Student: How does a nanobody grip a site where greasy side chains and exposed backbone lie among acidic and basic residues? The target is a bacterial TonB-dependent receptor plug domain-containing protein.

Target sequence: MITAEEIQSIQAATAFDAVQRLRPEFLRRGRVNVRDDTQALPVVYVDDVRYGGVDELKGIRASQVISIRYLNGADATTRYGTGHTGGALLVTTSASSTQGVESGPIRD

Starting nanobody: EVQLVESGGGLVQAGGSLRLSCVASGISLSNSGLAWYRQPPGNERDWVATIKRDLINYADSVKGRFTVSRDNAKNTLYLQMNSLEPEDTATYYCWDAAYRIWGQGTLVTVSS

Structure prediction before any mutation:
């Protein structure tokens, strides 16, 4: 799991930058010993709503990220269903907008 | 009671357009993570589009043709669907991640 403290310590600009610098293995099919065409990449979820593929992390400002967690393919399939053999990246953002998540201008 | 109700589905010719609505009651949509999914006949439910605040994204198969939006004053999520193809035939569902609830769905049939 990547924490907001780790992200701040490296001054990452985006969620993608944070993952690339702290946990690059989450972004690469090559970590599963295949030729890029045989593995699925993780599916990205933002506050438990599906957001897209790993490239979409480039659109998420690091300053709004509380944590980034990886689920492997088995756990992601259990939680989200089929189509998650490459796992999932669970991005939790600053609690500004959802039920059960603290909101406010305390952080950017 | 907390409820999501989709509407706006129907039969449309290929190349046509429809606008789907998802009206919430008992909850506010204004800052929820919201998504549209669709379930083609005999298939699993597929992700279509997501909106959370300024974060918006789409499945590749609909990018450029579909637009998700939200009207906070009407507590309504929209899906504008343009250039419809027969492959877009499905029951469309809205999803609220904060409450983990689905609507009951609205059927879209695109004829060739």
């Amino acid at each position: 799991m990547i924490t907001a403290e780790e992200i701040q310590s490296i001054q990452a600009a985006t969620a993608f930058d944070a993952v690339q610098r702290l946990r690059p293995e989450f972004l690469r099919r090559g970590r599963v010993n295949v030729r890029d065409d045989t593995q699925a990449l993780p599916v990205v979820y933002v506050d438990d709503v599906r957001y897209g593929g790993v490239d979409e992390l480039k659109g998420i400002r690091a300053s709004q990220v509380i944590s980034i967690r990886y689920l492997n393919g088995a756990d992601a399939t259990t939680r989200y269903g089929t189509g998650h053999t490459g796992g999932a990246l669970l991005v939790t953002t600053s609690a500004s907008s959802t039920q059960g998540v603290e909101s406010g201008p305390i952080r950017d | 009671e907390v409820q999501l109700v989709e509407s706006g589905g129907g039969l449309v010719q290929a190349g046509g357009s429809l606008r789907l609505s998802c009206v919430a009651s008992g909850i506010s949509l204004s800052n929820s993570g919201l998504a549209w999914y669709r379930q083609p006949p005999g298939n699993e439910r597929d992700w279509v589009a997501t909106i959370k605040r300024d974060l918006i994204n789409y499945a590749d198969s609909v990018k450029g043709r579909f637009t998700v939006s939200r009207d906070n004053a009407k507590n309504t999520l929209y899906l504008q669907m343009n250039s419809l193809e027969p492959e877009d035939t499905a029951t469309y569902y809205c999803w609220d991640a904060a409450y983990r609830i689905w609507g009951q769905g609205t059927l879209v049939t695109v004829s060739s």

Tutor: It has to cover the nonpolar surface while finding partners for the polar groups it buries. Here the target presents V46, V49, R50 and Y51 on strands, D47, D48 and R61 in loops, and E56 on a helix. All the structures and outcomes we discuss are computed, not measured. Numbering is sequential along each chain, with no antibody scheme.

Student: What does G33I/R53S do to the starting design?

Tutor: Predicted binding is much weaker. CDR1's G33 originally grazes target V49, and CDR2's R53 hydrogen-bonds to target S97. Isoleucine may crowd the strand, but the mutant has no reliable pose to show it.

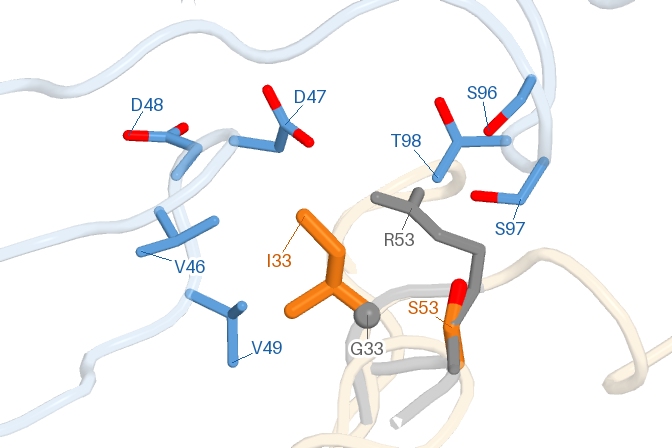
R53S and G33I on the earlier pose near target V49 and S97, with old side chains gray, new ones orange and target residues blue. In every panel, a dashed line is a polar contact in that particular model; some don't hold up in repeat predictions, and the text doesn't count them.

Student: And L55T/Y99S?

Tutor: It also gives far weaker predicted binding, with no dependable pose. L55 in CDR2 rests against target Y51, while Y99 in CDR3 has no stable partner, so losing leucine's nonpolar reach is a plausible cause.

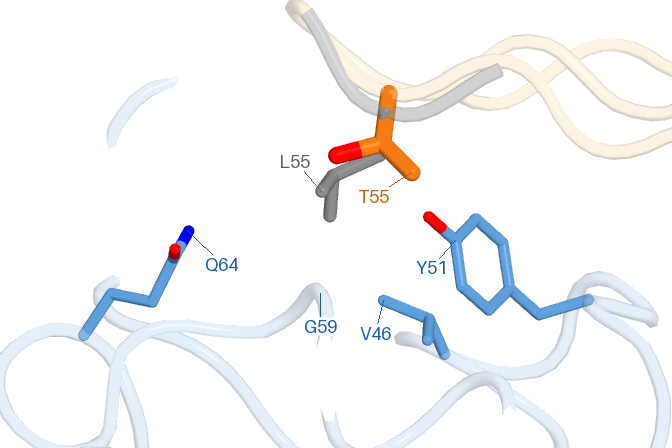
L55T overlaid on the earlier pose beside target V46 and Y51.

Student: What about N31E/G33F/L55T?

Tutor: Again, predicted binding is much weaker. N31 in CDR1 only brushes target S97 and T98, whereas the other two positions face target V49 and Y51. The mutant cannot be placed confidently, and the effects are inseparable.

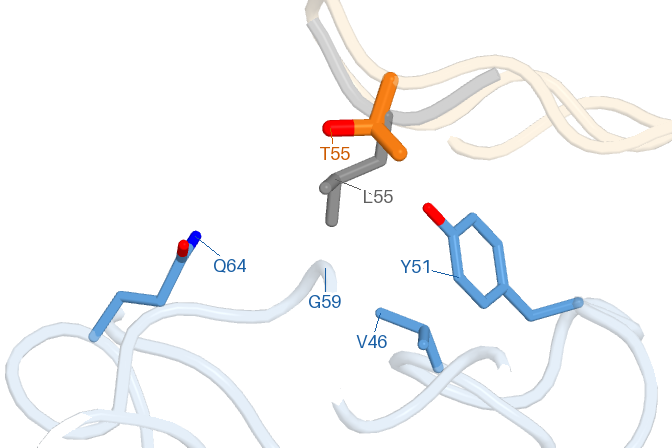
L55T on the earlier pose amid target Y51, G59 and Q64.

Student: How does N31H/R53G fare?

Tutor: Predicted binding is stronger, making this the current lead. H31 grazes target S96, and G53 gives up the hydrogen bond to target S97. That bond seems dispensable, though the contacts don't explain the gain.

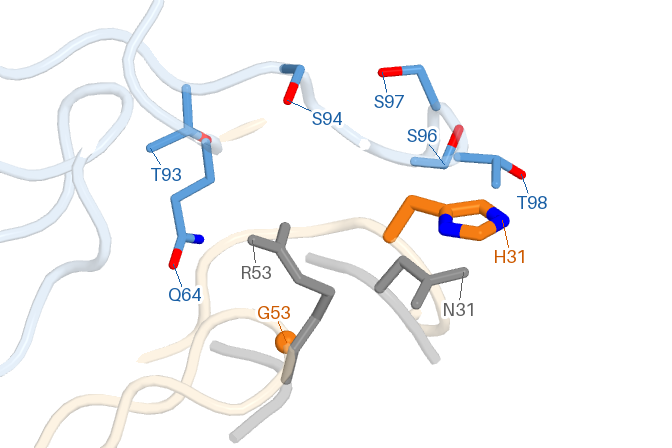
R53G and N31H near target S96, S97 and T98.

Student: What happens with K52F/I56F?

Tutor: Predicted binding becomes far weaker, leaving no trustworthy pose. In CDR2, K52 forms a salt bridge with target D47, and I56 skims target Y51. Phenylalanine may leave that carboxylate without a polar partner.

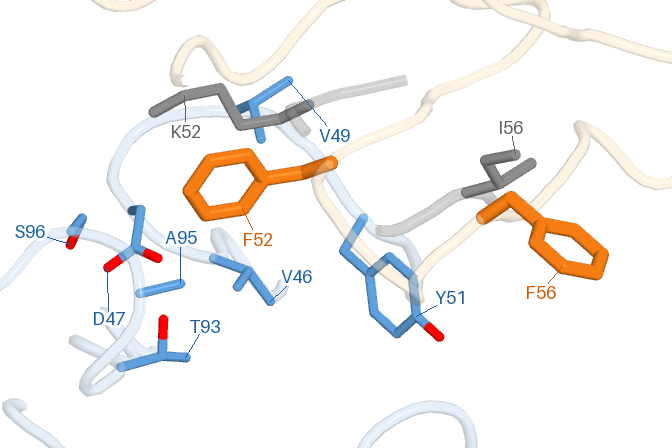
K52F and I56F with target D47, V49 and Y51.

Student: And G33S/D54E/N57Y/A97G?

Tutor: Much weaker predicted binding, and the placement is uncertain. In the lead, D54 pairs with target R61, N57 hydrogen-bonds to target E56 and the Y51 backbone, and G33 and A97 lie at target V49. Disturbing any of these could be responsible.

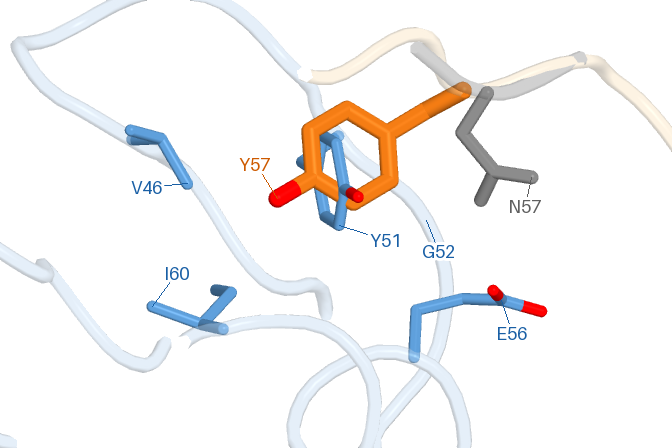
N57Y on the earlier pose beside target Y51 and E56.

Student: What comes of L34S/D54T?

Tutor: Predicted binding is weaker. Position 34 still grazes target V49, but neutral T54 loses the salt bridge to target R61. Binder K63 also loses target E56, and L55 loses target I60. New packing by binder K52 and W95 apparently cannot compensate.

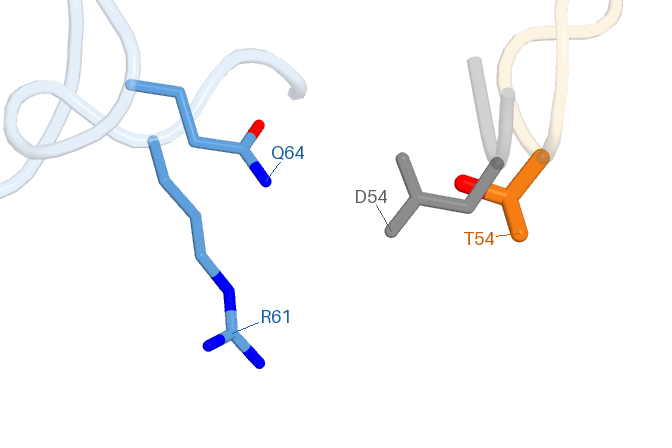
D54T near target R61 and Q64.

Student: How about S28I/H31N/K52H/R100K?

Tutor: This mutant has stronger predicted binding and becomes the current lead. H52 trades lysine's salt bridge for a hydrogen bond to target D47 and packs against target V46, D47 and V49. A polar ring plausibly suits this mixed surface, though its effect isn't isolated. K100 keeps the salt bridge to target D48, framework E44 gains packing against target T82, and I28 and N31 make no lasting contact.

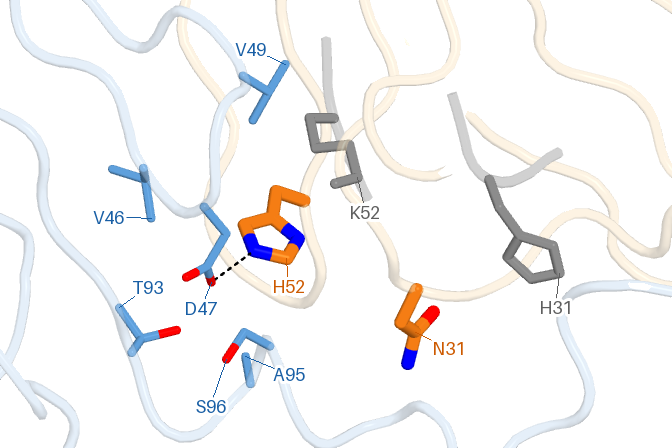
K52H and H31N with target V46, D47, V49 and S96.

Student: What does I28V/Y99W do?

Tutor: Predicted binding is essentially unchanged, so the lead stays. Position 28 still has no partner, and W99 loses tyrosine's faint touch on target P105. The pose shifts, but neither side chain appears to carry the interface.

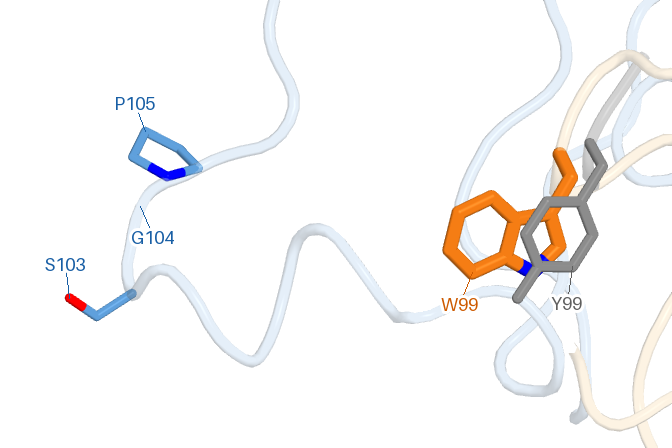
Y99W near target S103, G104 and P105.

Student: And I27R/N57S/A97I?

Tutor: Predicted binding stays about level, and the mutations aren't kept. S57 retains the hydrogen bond to the target's Y51 backbone but drops the one to E56. I97 covers target D48 and V49 as alanine does, and position 27 remains unengaged. K100's salt bridge and E44's packing disappear from the binder's contacts, so offsetting effects are possible.

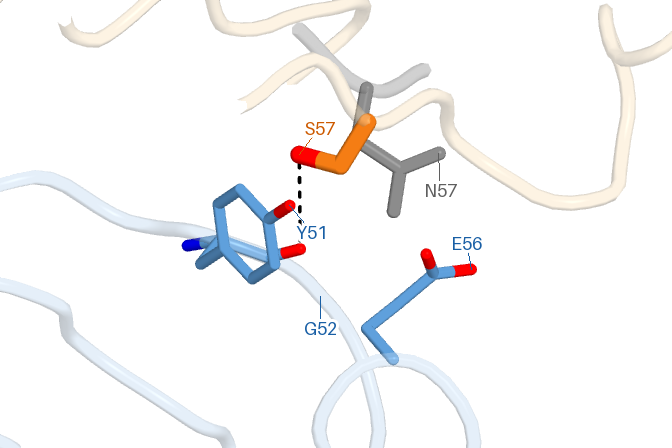
N57S beside target Y51, G52 and E56.

Student: What about I28T/G33I/L55M?

Tutor: Predicted binding is far weaker. I33 now presses against target V46, V49 and Y51, M55 keeps target Y51 but swaps I60 for E56, and position 28 stays free. These contacts belong to a different pose, suggesting that bulk at 33 displaces the nanobody.

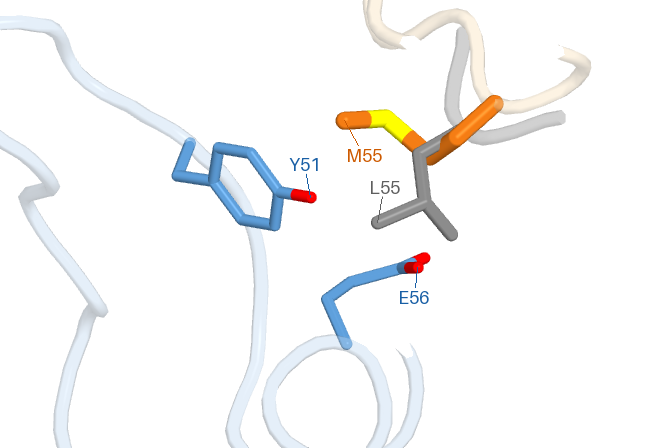
L55M near target Y51 and E56, with the old binder laid onto the new pose.

Student: How does H52V/L55Y/A97K turn out?

Tutor: It is predicted to bind much more weakly. Y55 adds hydrogen bonds to target Q64 and the R61 backbone, but V52 cannot hydrogen-bond to target D47. K97 loses alanine's packing against target D48, and K100 loses its salt bridge there. Neglecting the acidic loop may outweigh the new bonds.

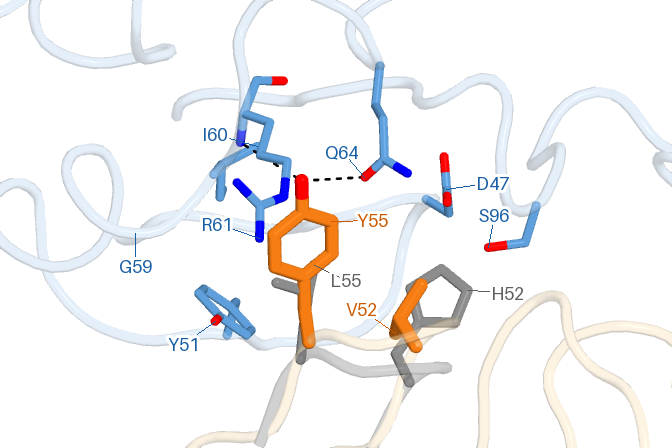
L55Y and H52V with target D47, Y51, R61 and Q64.

Student: And G26W/G33M/L34E/T50D?

Tutor: Far weaker predicted binding, with no credible pose. G26 has no steady contact, but G33, L34 and T50 gather around target V49, and T50 hydrogen-bonds to the target's R50 backbone. Burying bulk and negative charge so near an acidic loop is probably costly.

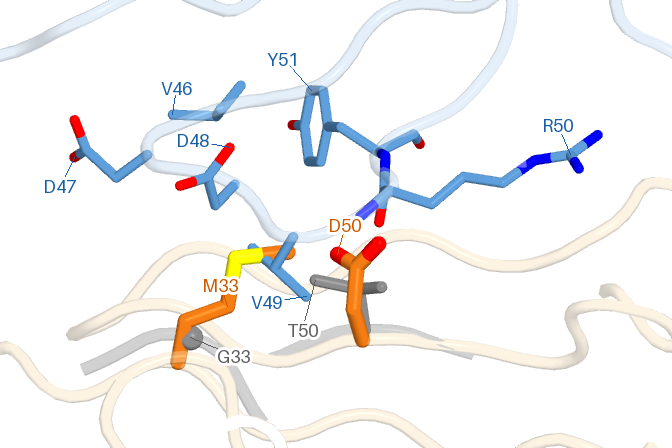
T50D and G33M on the earlier pose near target D48, V49 and R50.

Student: What does S30E/N57S/A98S give?

Tutor: Stronger predicted binding, so it is now the current lead. S57 keeps its packing and backbone hydrogen bond with target Y51 while releasing target E56. Positions 30 and 98 have no stable partners before or after, and E44 loses packing against target T82. The contacts leave the improvement unexplained.

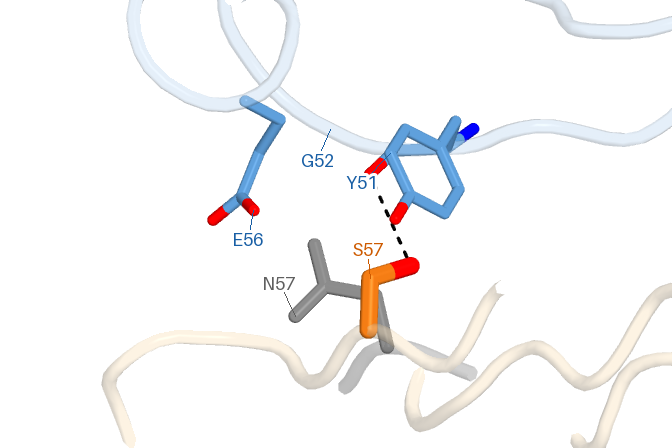
N57S with target Y51, G52 and E56.

Student: What about L34G/L55I?

Tutor: Predicted binding is much weaker, and no pose is reliable. L34 only skims target V49, but glycine might loosen the nanobody's own structure. Isoleucine branches closer to the backbone than L55 and may fit target Y51 poorly.

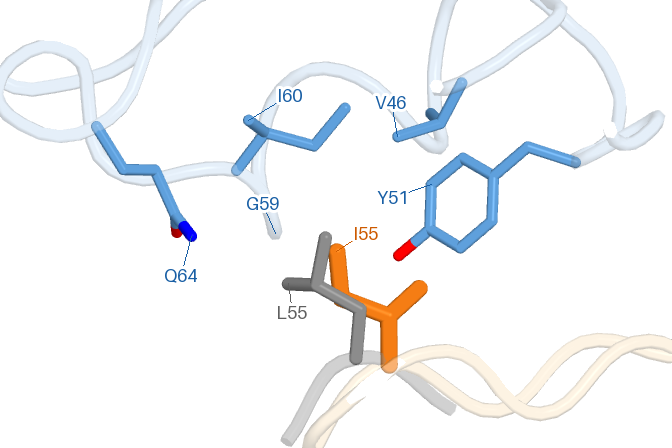
L55I near target V46, Y51 and I60.

Student: And I28L/S57D/Y99V?

Tutor: This too has far weaker predicted binding and an uncertain placement. Of the three original residues, only S57 makes steady contact, with target Y51. Aspartate there may be repelled by nearby target E56.

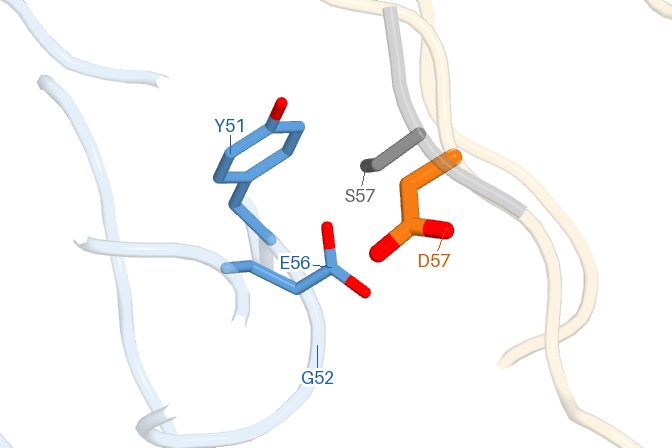
S57D beside target Y51, G52 and E56.

Student: How does I28V/G33T/L55G/A97W fare?

Tutor: Predicted binding weakens sharply, without a convincing pose. I28 is unengaged, but L55G removes the side chain lying against target Y51. Larger residues at 33 and 97 may also crowd target V49.

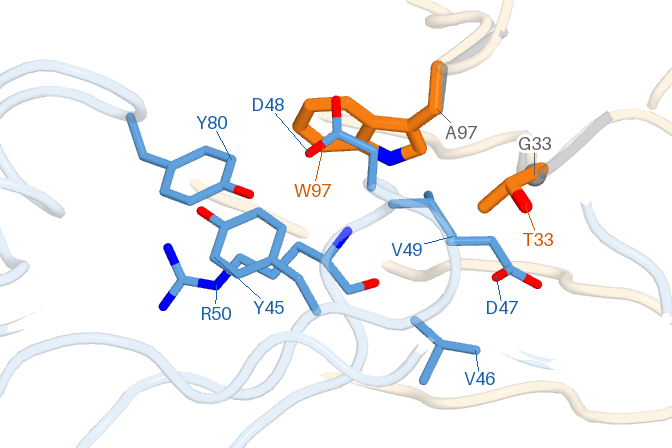
A97W and G33T on the earlier pose around target D48, V49 and R50.

Student: And L34I/T50S/S98D?

Tutor: Predicted binding is weaker. S50 keeps the hydrogen bond to the target's R50 backbone but loses packing against V49. Binder H52 and A97 also lose that valine, although A97 gains target D48. Contacts at 34 and 98 are unchanged, which suggests that threonine's methyl group matters.

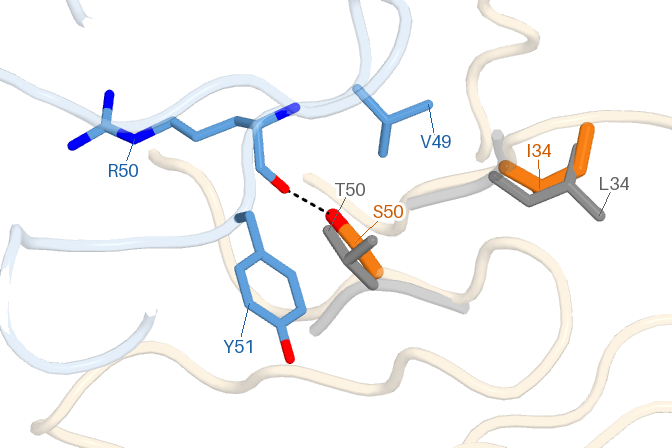
T50S and L34I beside target V49, R50 and Y51.

Student: Which design is best overall?

Tutor: The one carrying S28I/S30E/K52H/R53G/N57S/A98S/R100K, with position 31 back to asparagine. Its predicted binding is far stronger than the starting design's, and its modelled interface is moderately confident.

Final nanobody: EVQLVESGGGLVQAGGSLRLSCVASGIILENSGLAWYRQPPGNERDWVATIHGDLISYADSVKGRFTVSRDNAKNTLYLQMNSLEPEDTATYYCWDASYKIWGQGTLVTVSS

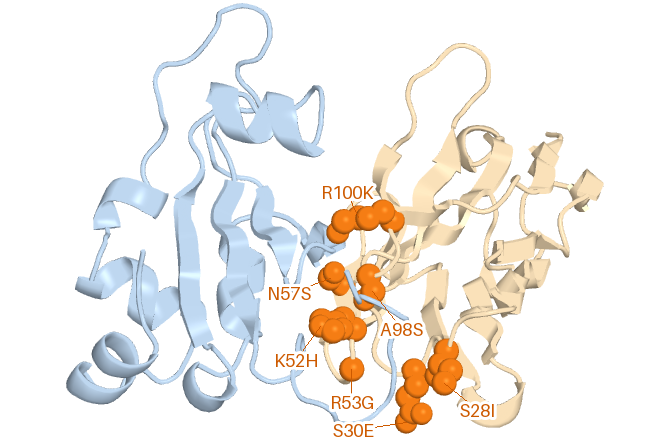
The final complex, with the target pale blue, the binder pale orange and side chains that differ from the start as orange spheres.

Student: So what does this target want from a binder?

Tutor: The predictions favor snug packing over its strands: binder T50, H52 and A97 around target V49, and framework W47 and CDR2's L55 against target Y51. Small, neutral polar residues at 50 and 57 hydrogen-bond to the target backbone. Around that core, they favor complementary partners: H52 for target D47, K100 for target D48, D54 for target R61, K63 for target E56 and E44 for target T82.

They also favor keeping the binder's G33, L34 and L55, and avoiding acids at 50 and 57 or purely nonpolar residues at 52. Because every mutant combines several mutations, each of these preferences remains an inference.